Side-chain replacements in a nanobody against the toxin RelE

The target is the addiction module toxin RelE from Hyphomicrobiales: MPRLVLSRQAARFLEALPTKQARQIAEKIAALAENPDAPASEPLRGYAPMRRLKAGEFRIVFVVEQDVLEIRLIGKRNDDEIYKALARALRK

The starting nanobody (VHH), numbered sequentially along its chain, is: QVQLQESGGGLVQPGGSLRLSCAASGDTSRFFYMGWYRQSPGKQRELVATIYIGGTTNHVYSVKGRFTISRENAKNAWYLQMNSLKPEDTGVYYCHAFSFGGRESWGQGTQVTVSS

A model of the two together, with the target as the first chain:
Amino acid sequence: MPRLVLSRQAARFLEALPTKQARQIAEKIAALAENPDAPASEPLRGYAPMRRLKAGEFRIVFVVEQDVLEIRLIGKRNDDEIYKALARALRK
Amino acid sequence: QVQLQESGGGLVQPGGSLRLSCAASGDTSRFFYMGWYRQSPGKQRELVATIYIGGTTNHVYSVKGRFTISRENAKNAWYLQMNSLKPEDTGVYYCHAFSFGGRESWGQGTQVTVSS
């Protein structure tokens, strides 16, 4: 089972949400850690090996490498800010 | 900020049982997961079991079928039921929590000694 790592953005996003919504996202992430290949996730086009998972109105961008599950970004659905934030993080 | 305190360790014969408890001093509704780790003499600290916010559990191979992690939300507590104990289970057991903010909390440890 992979170790779970939250990016600074992901941790701050969860911390700012009301507990019920934050728990719903956290439960999806926990299920992902148990089964990283779950069919509910899909490749994030143009950003391999990153994948995207839907959690209600939220989207979770993650990567699994060498027994680590890293949650890179969390944001709302249809929010261009997720892709803008991802582009900023990858410019290095 | 959140403090964790283990209890329930002790000396037990091989084949015996112990129940470890971890009590948290603050709000646990925003814990992502809690785990139990152990450190045997001369070895590095290792994961034993994890319970996630949704109730999903994971146990390392060496303890599967013998140890069971559980939680009691009303008491802000988690447990490790240890059955069929072996001398190799001897060590200091630590509870551990990971919060939504990405912060880790550790207990100070409780000694478990399994001796014939």
């Amino acid at each position: 089972m992979p170790r779970l790592v939250l990016s600074r953005q992901a941790a701050r996003f969860l911390e700012a949400l009301p507990t019920k919504q934050a728990r719903q996202i956290a439960e999806k992430i926990a299920a992902l850690a148990e089964n990283p290949d779950a069919p509910a996730s899909e490749p994030l086009r143009g950003y391999a090996p990153m994948r995207r998972l839907k959690a209600g109105e939220f989207r979770i961008v993650f990567v699994v490498e060498q027994d680590v599950l890293e949650i890179r970004l969390i944001g709302k659905r249809n929010d261009d800010e997720i892709y803008k934030a991802l582009a900023r993080a990858l410019r290095k | 900020q959140v403090q964790l305190q283990e209890s329930g360790g002790g000396l037990v014969q091989p084949g015996g049982s112990l129940r470890l408890s971890c009590a948290a001093s603050g709000d646990t509704s925003r814990f992502f997961y809690m785990g139990w780790y152990r450190q045997s003499p001369g070895k590095q600290r290792e994961l034993v079991a994890t319970i996630y916010i949704g109730g999903t559990t994971n146990h390392v191979y060496s303890v599967k079928g013998r140890f069971t992690i559980s939680r009691e939300n009303a008491k802000n507590a988690w447990y490790l039921q240890m059955n069929s104990l072996k001398p190799e289970d001897t060590g200091v057991y630590y509870c551990h929590a990971f919060s939504f903010g990405g912060r880790e909390s550790w207990g100070q440890g409780t000694q478990v000694t399994v001796s014939s």

All structures and binding effects described here are computed predictions, and none has been measured.

1. Y52M, in the binder's CDR2, is predicted to bind much more weakly than the starting design. The tyrosine rests against target M1 and A30, whereas the methionine candidate cannot be placed reliably on RelE. Methionine is hydrophobic too, so what is missing may be the flat, rigid shape of the ring. The starting sequence remains the working design.

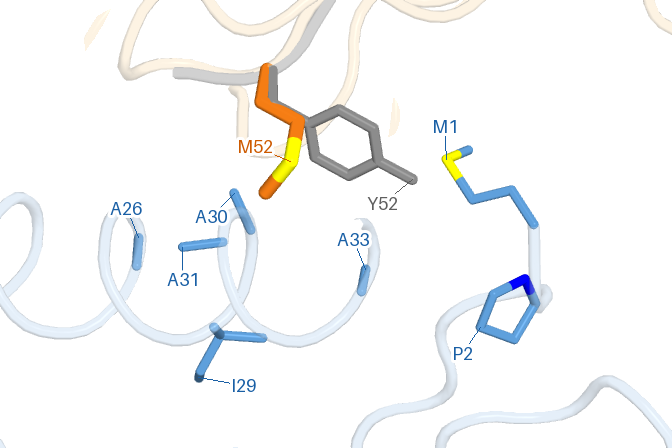
Y52M laid onto the earlier design's pose near target M1, I29 and A30, with the old side chain gray, the new one orange and target residues blue. Dashes in these pictures mark polar contacts in a single prediction; the text goes by what most predictions agree on, which may be fewer bonds.

2. With F32L+F98L, in CDR1 and CDR3, predicted affinity increases. Binder F32 lies against target L4, L6, L14, A26 and I29, and the smaller leucine keeps L4, L6 and A26. Position 98 touches target L6 either way. Elsewhere, binder L47 picks up target M1 and binder T56 picks up target A30, while binder Y52 loses M1 and binder I53 loses target A26 and E27. Leucines may fit this aliphatic surface more comfortably than rings do, although neither replacement can be credited alone. Both go into the working design.

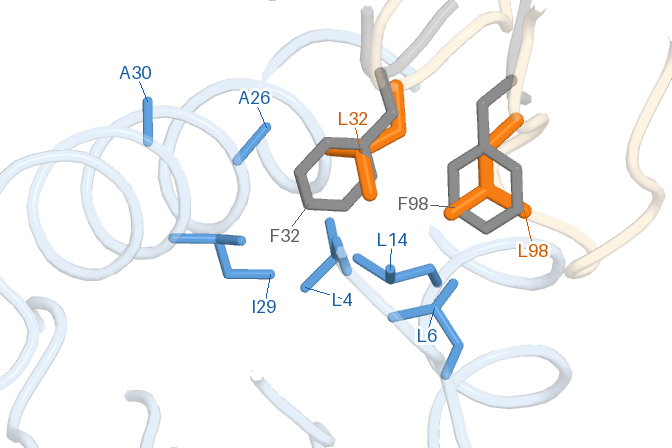
F32L+F98L with target L4, L6, L14, A26 and I29.

3. Y52H gives weaker predicted binding than the working design. Histidine sits against target A30 just as tyrosine does, so the contacts do not explain the loss. Possibly a smaller, more polar ring covers this nonpolar spot on the helix less well. Tyrosine stays.

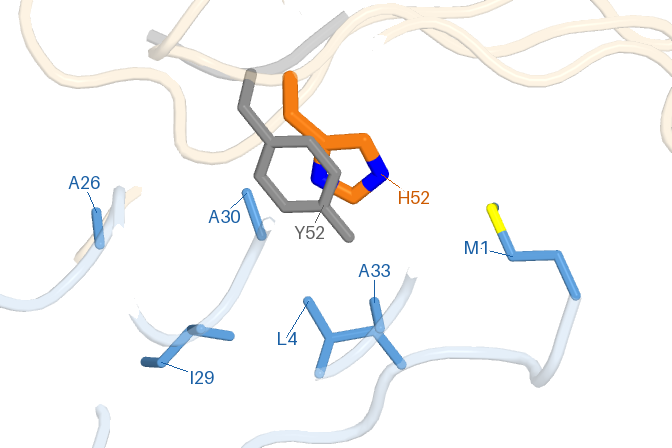
Y52H beside target A26, I29, A30 and A33.

4. For R30T+G54D, predicted affinity decreases sharply. Binder R30, in CDR1, hydrogen bonds to target T19 and to the backbone of E15 and L17, while G54 in CDR2 only grazes target R23 and E27. The candidate has no dependable bound arrangement. Threonine is probably too short to reach the arginine's partners, and aspartate could be repelled by E27, but the two effects cannot be separated. Neither is kept.

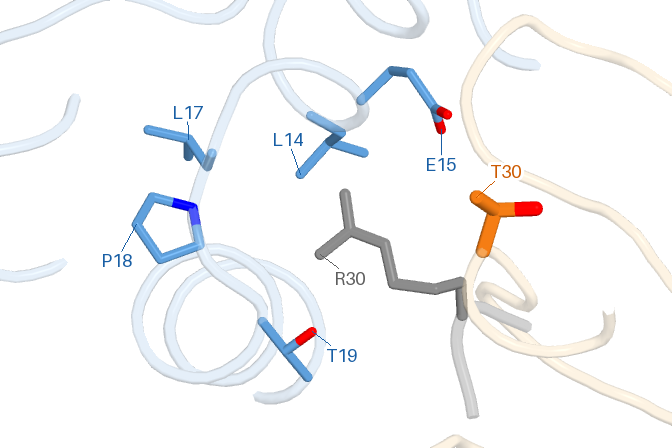
R30T superimposed on the earlier design's pose, near target E15, L17 and T19.

5. R30Y is predicted to bind far more weakly. The hydrogen bonds to target E15, L17 and T19 disappear, and tyrosine finds no lasting contact in their place. This replacement comes alone, so the loss belongs to position 30. The likely reason is that arginine offers several hydrogen-bond donors to backbone carbonyls where a target helix turns into a loop, which a ring with a single hydroxyl cannot match. The working design keeps R30.

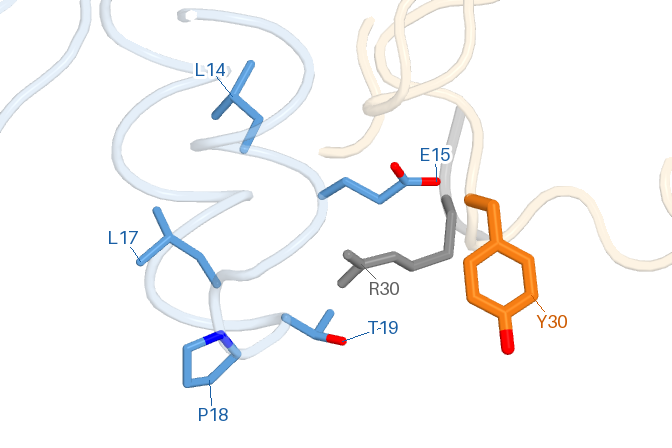
R30Y next to target L14, E15, L17, P18 and T19.

6. L32G, in CDR1, makes predicted binding much weaker. Leucine spans target L4 and L6 on the strand and A26 on the helix, whereas glycine retains only a faint touch on A26. A new contact between binder F100 and target R23 does not compensate. Removing the side chain probably leaves a hollow over the hydrophobic patch and may also loosen the loop, so L32 is retained.

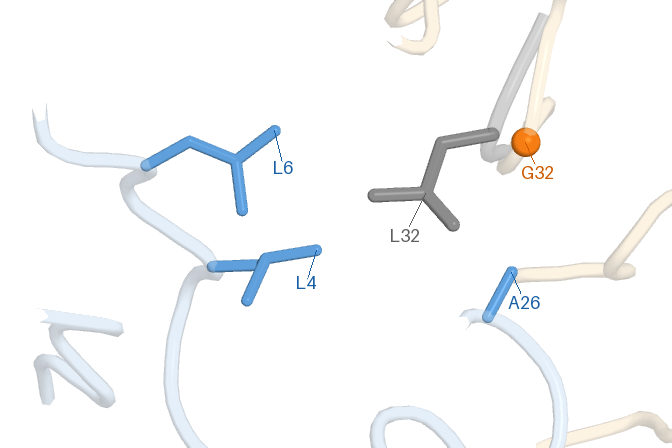
L32G with target L4, L6 and A26.

7. Predicted affinity decreases with N58D in CDR2. Asparagine lies against target M1 and E34, and aspartate holds on to M1 only. The neighbors shift too: binder L32 gains target I29, binder I53 gains target A26 and E27, and binder T56 loses target A30. Since the two side chains are nearly the same shape, a negative charge beside the acidic E34 is the plausible cause. The candidate is dropped despite its added contacts.

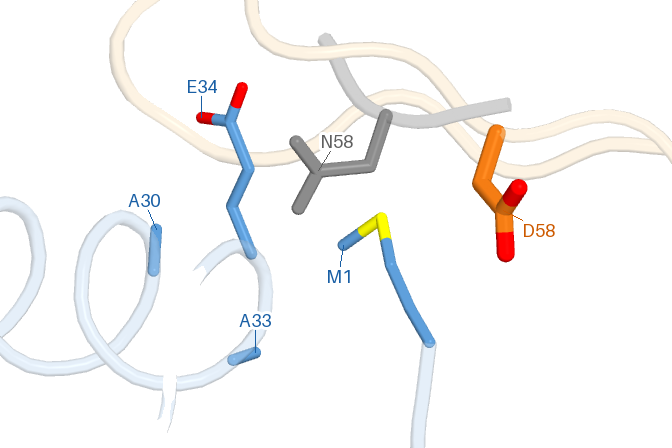
N58D among target M1, A30, A33 and E34.

8. Y33L, in CDR1, leaves predicted binding about the same. Both side chains lean on target L4, which suggests that this contact needs some hydrophobic surface but not specifically a ring or a hydroxyl. With nothing gained, the working design keeps Y33.

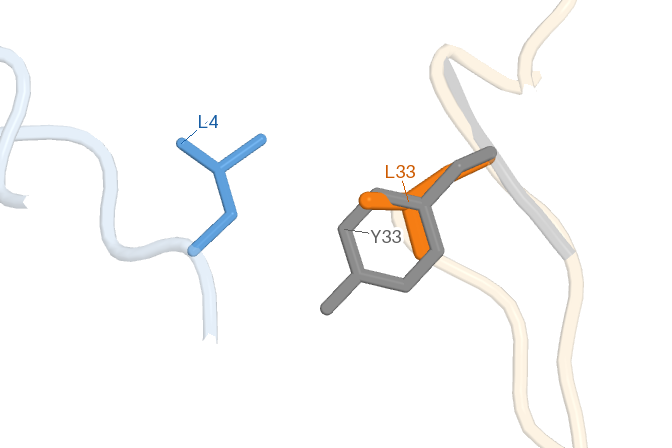
Y33L beside target L4.

9. The candidate T50F+F100Y is predicted to bind much more weakly. In CDR2, phenylalanine turns the threonine's marginal touch on target M1 into real packing. In CDR3, tyrosine keeps the contacts of F100 with target L14 and A22 and adds A26. However, binder I53, T56 and N58 lose target R23, A30 and M1, respectively. The extra bulk may push CDR2 out of position, though either replacement could be responsible. Both are discarded.

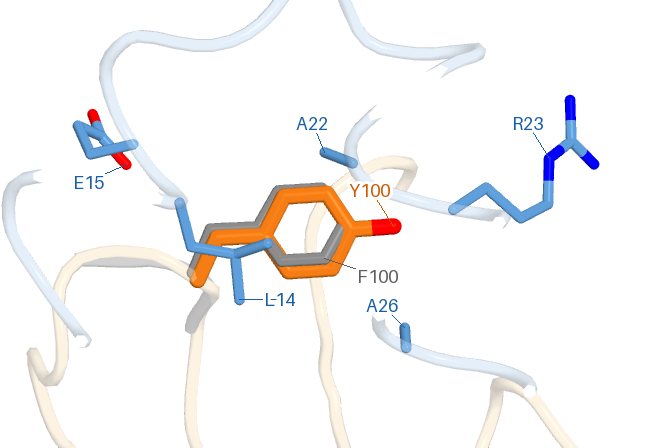
F100Y with target L14, A22, R23 and A26.

10. Y52I brings a large decrease in predicted affinity. Where tyrosine covers target A30, the isoleucine candidate yields no trustworthy model of the complex and is set aside. Methionine and isoleucine have both cost a great deal here and histidine less, which suggests that a flat aromatic ring matters more than hydrophobicity alone.

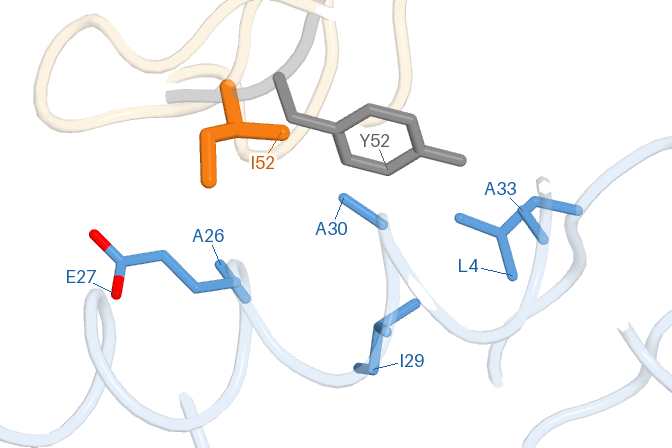
Y52I near target A26, I29, A30 and A33.

11. With F100E, predicted binding is far weaker. The CDR3 phenylalanine sits on target L14 and A22, and with glutamate the nanobody has no well-defined position on the target. A carboxylate there would presumably give up water to face nonpolar side chains, with the acidic target E15 close by. The working design is unchanged.

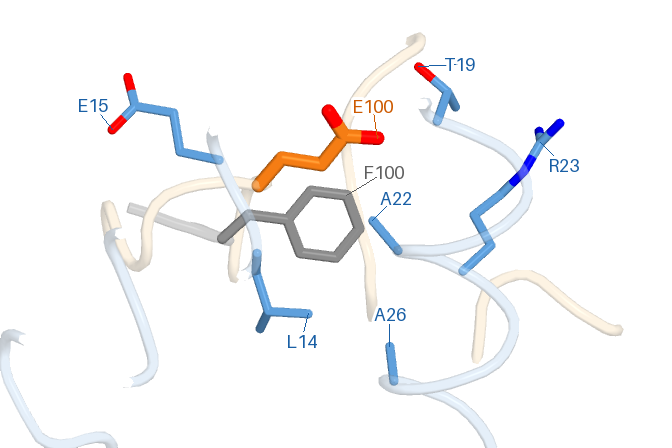
F100E with target L14, E15, A22 and R23.

12. R30K+N58S is predicted to bind more weakly. Lysine keeps the positive charge but merely brushes target T19, losing the arginine's hydrogen bonds to E15, L17 and T19. Serine at 58 still touches target M1 and now hydrogen bonds to E34. Binder I53 and F100 gain target A26, while binder T56 loses target A30 and binder L98 loses target L6. The blame cannot be divided, but the lysine's contacts suggest that charge is no substitute for the guanidinium group. The pair is not carried forward.

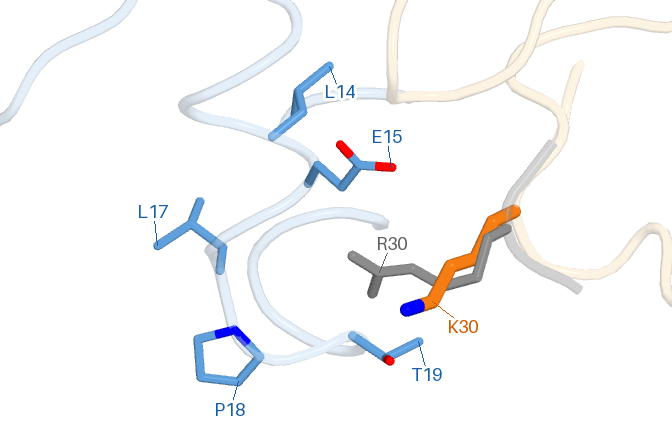
R30K beside target E15, L17 and T19.

13. Predicted affinity decreases steeply with S99V in CDR3. Serine only skims target L6 and valine makes no consistent contact, so the interface offers little explanation for a loss this large. A branched side chain might reshape the loop that presents binder L98 and F100, but that is conjecture. Serine stays.

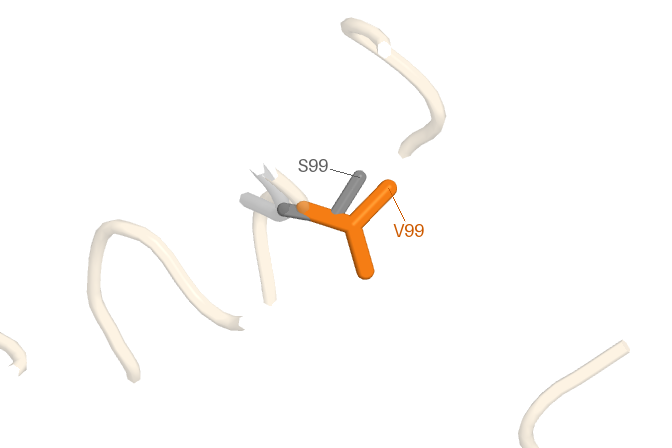
S99V, with no target residue close enough to be drawn.

14. F100L is predicted to bind more tightly. Leucine meets the same target residues as phenylalanine, L14 and A22. The new contacts appear across the interface, where binder N58 hydrogen bonds to the backbone of target A30 and binder K64, in the framework, forms a salt bridge with target E34. A smaller side chain that is still nonpolar may let the whole nanobody settle a little differently. F100L joins F32L+F98L in the working design.

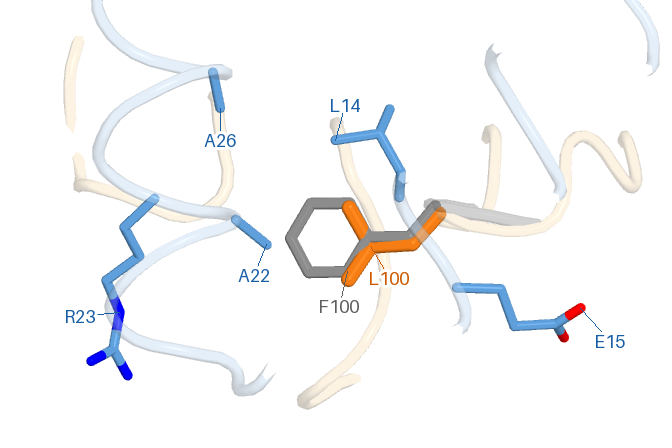
F100L with target L14, A22, R23 and A26.

15. N58K results in weaker predicted binding than the updated working design. Lysine lies along target M1, A30 and E34 and forms a salt bridge with E34, but the asparagine's hydrogen bond to the A30 backbone is gone. Binder K64 also loses its own bridge to E34, and binder V60 loses M1. The new ion pair thus seems to displace an existing one at the cost of other contacts. N58 is kept.

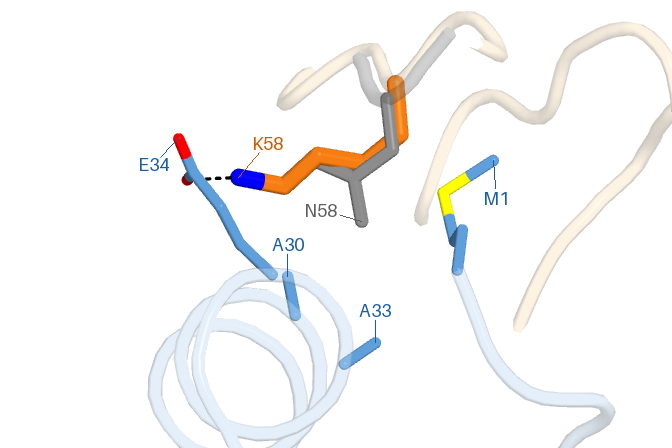
N58K among target M1, A30, A33 and E34.

16. For I53N+N58S, both in CDR2, predicted binding is much weaker. Asparagine at 53 keeps the isoleucine's contact with target R23 and adds a hydrogen bond to it, and the backbone of binder G54 bonds to target E27. Serine at 58 gives up target M1 and the A30 backbone for a hydrogen bond to E34. These new bonds compete with water and may not repay what is lost, although the share of each replacement is unknown. Neither is adopted.

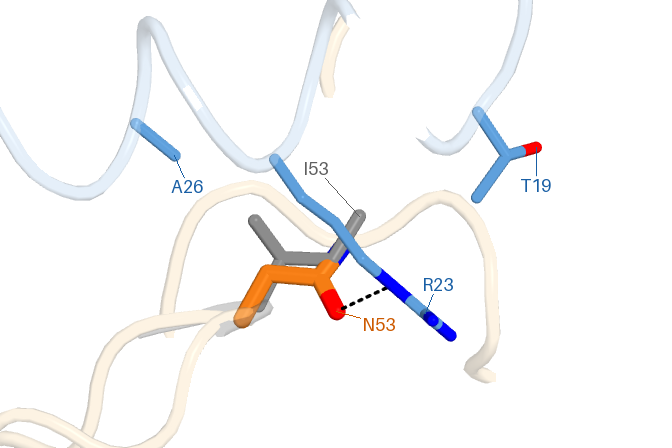
I53N near target T19, R23 and A26.

17. R30L+Y52M decreases predicted affinity by a wide margin. No reliable bound structure emerges, and the candidate is rejected. A leucine side chain cannot make the arginine's hydrogen bonds to target E15, L17 and T19, and methionine removes the ring that rests on target A30. Both positions have been sensitive to single replacements, so both may contribute.

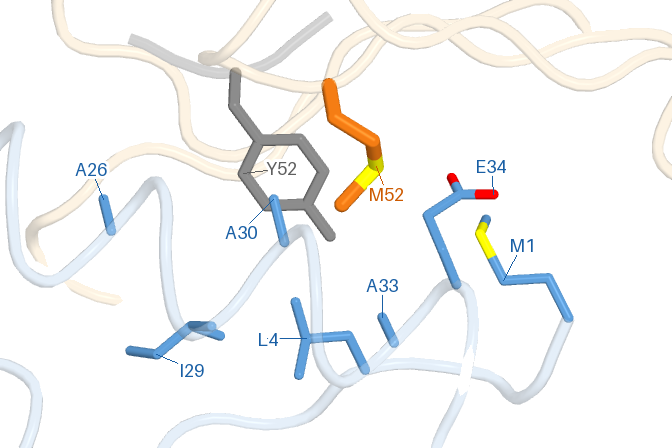
Y52M with target M1, I29, A30 and A33.

18. R30K+Y33W is predicted to bind far more weakly. The working design uses R30 to hold target E15, L17 and T19, and Y33 to cover target L4, while the placement of this candidate is too uncertain to read contacts from. Lysine probably misses the hydrogen bonds again, and tryptophan may be too large beside L4, but neither is tested alone. The working design stands.

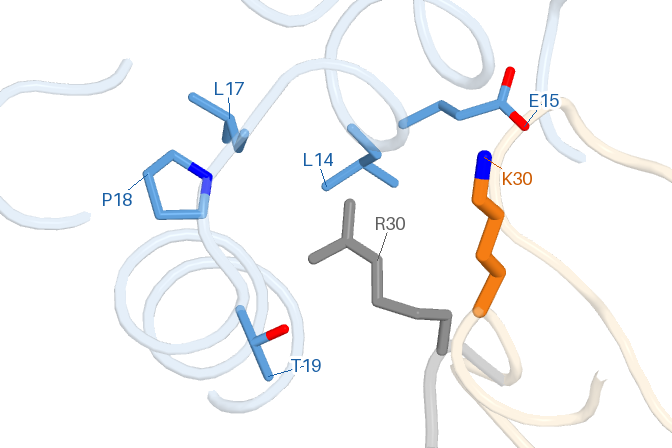
R30K overlaid on the earlier design's pose, beside target E15, L17 and T19.

19. With R30N+G101S, predicted affinity decreases greatly. Asparagine makes no stable contact with the target, so the bonds to E15, L17 and T19 are lost. Serine in CDR3 skims target A11 and E15 much as glycine does, while binder L100 loses target A22. A polar side chain too short to reach the target loop fits the other results at position 30, though an effect of G101S cannot be excluded. Neither replacement is kept.

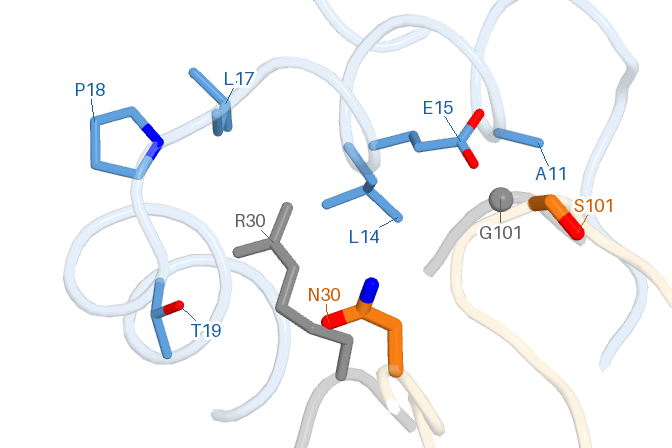
R30N+G101S with target A11, E15, L17 and T19.

The best design overall is candidate 14, which carries F32L+F98L+F100L and is predicted, with a confidently modelled interface, to bind much more tightly than the starting nanobody: QVQLQESGGGLVQPGGSLRLSCAASGDTSRFLYMGWYRQSPGKQRELVATIYIGGTTNHVYSVKGRFTISRENAKNAWYLQMNSLKPEDTGVYYCHALSLGGRESWGQGTQVTVSS

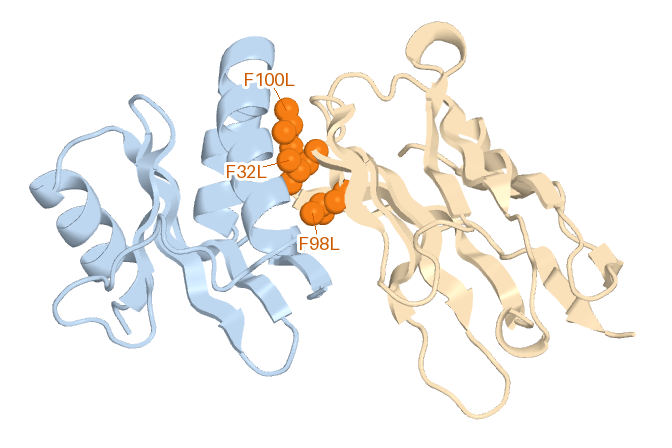
The whole final complex, with the target pale blue, the binder pale orange and the side chains that differ from the start as orange spheres.

Against RelE, the predictions favor a hydrophobic center with specific polar contacts on either side. In the center, leucines at binder positions 32, 98 and 100 cover target L6, L14, A22 and A26. They do better than the original phenylalanines, with position 100 shown alone and the other two only as a pair. Binder position 52, over target A30, favors tyrosine, while position 33, over target L4, accepts tyrosine or leucine.

On one side, the predictions favor arginine at binder position 30, bonded to target T19 and the backbone of E15 and L17, and every candidate without it fares worse. On the other, they favor a neutral asparagine at binder position 58, against target M1 and the A30 backbone, which leaves target E34 to binder K64. Supporting contacts come from binder L47 and V60 on target M1, binder I53 on target R23 and binder T56 on target A30.

The predictions argue against glycine at binder position 32, a negative charge at 100, either charge at 58, methionine or isoleucine at 52, valine at 99, and enlarging 50 and 100 together. They also favor judging a replacement by the whole interface, since a new hydrogen bond or salt bridge here often comes with losses elsewhere.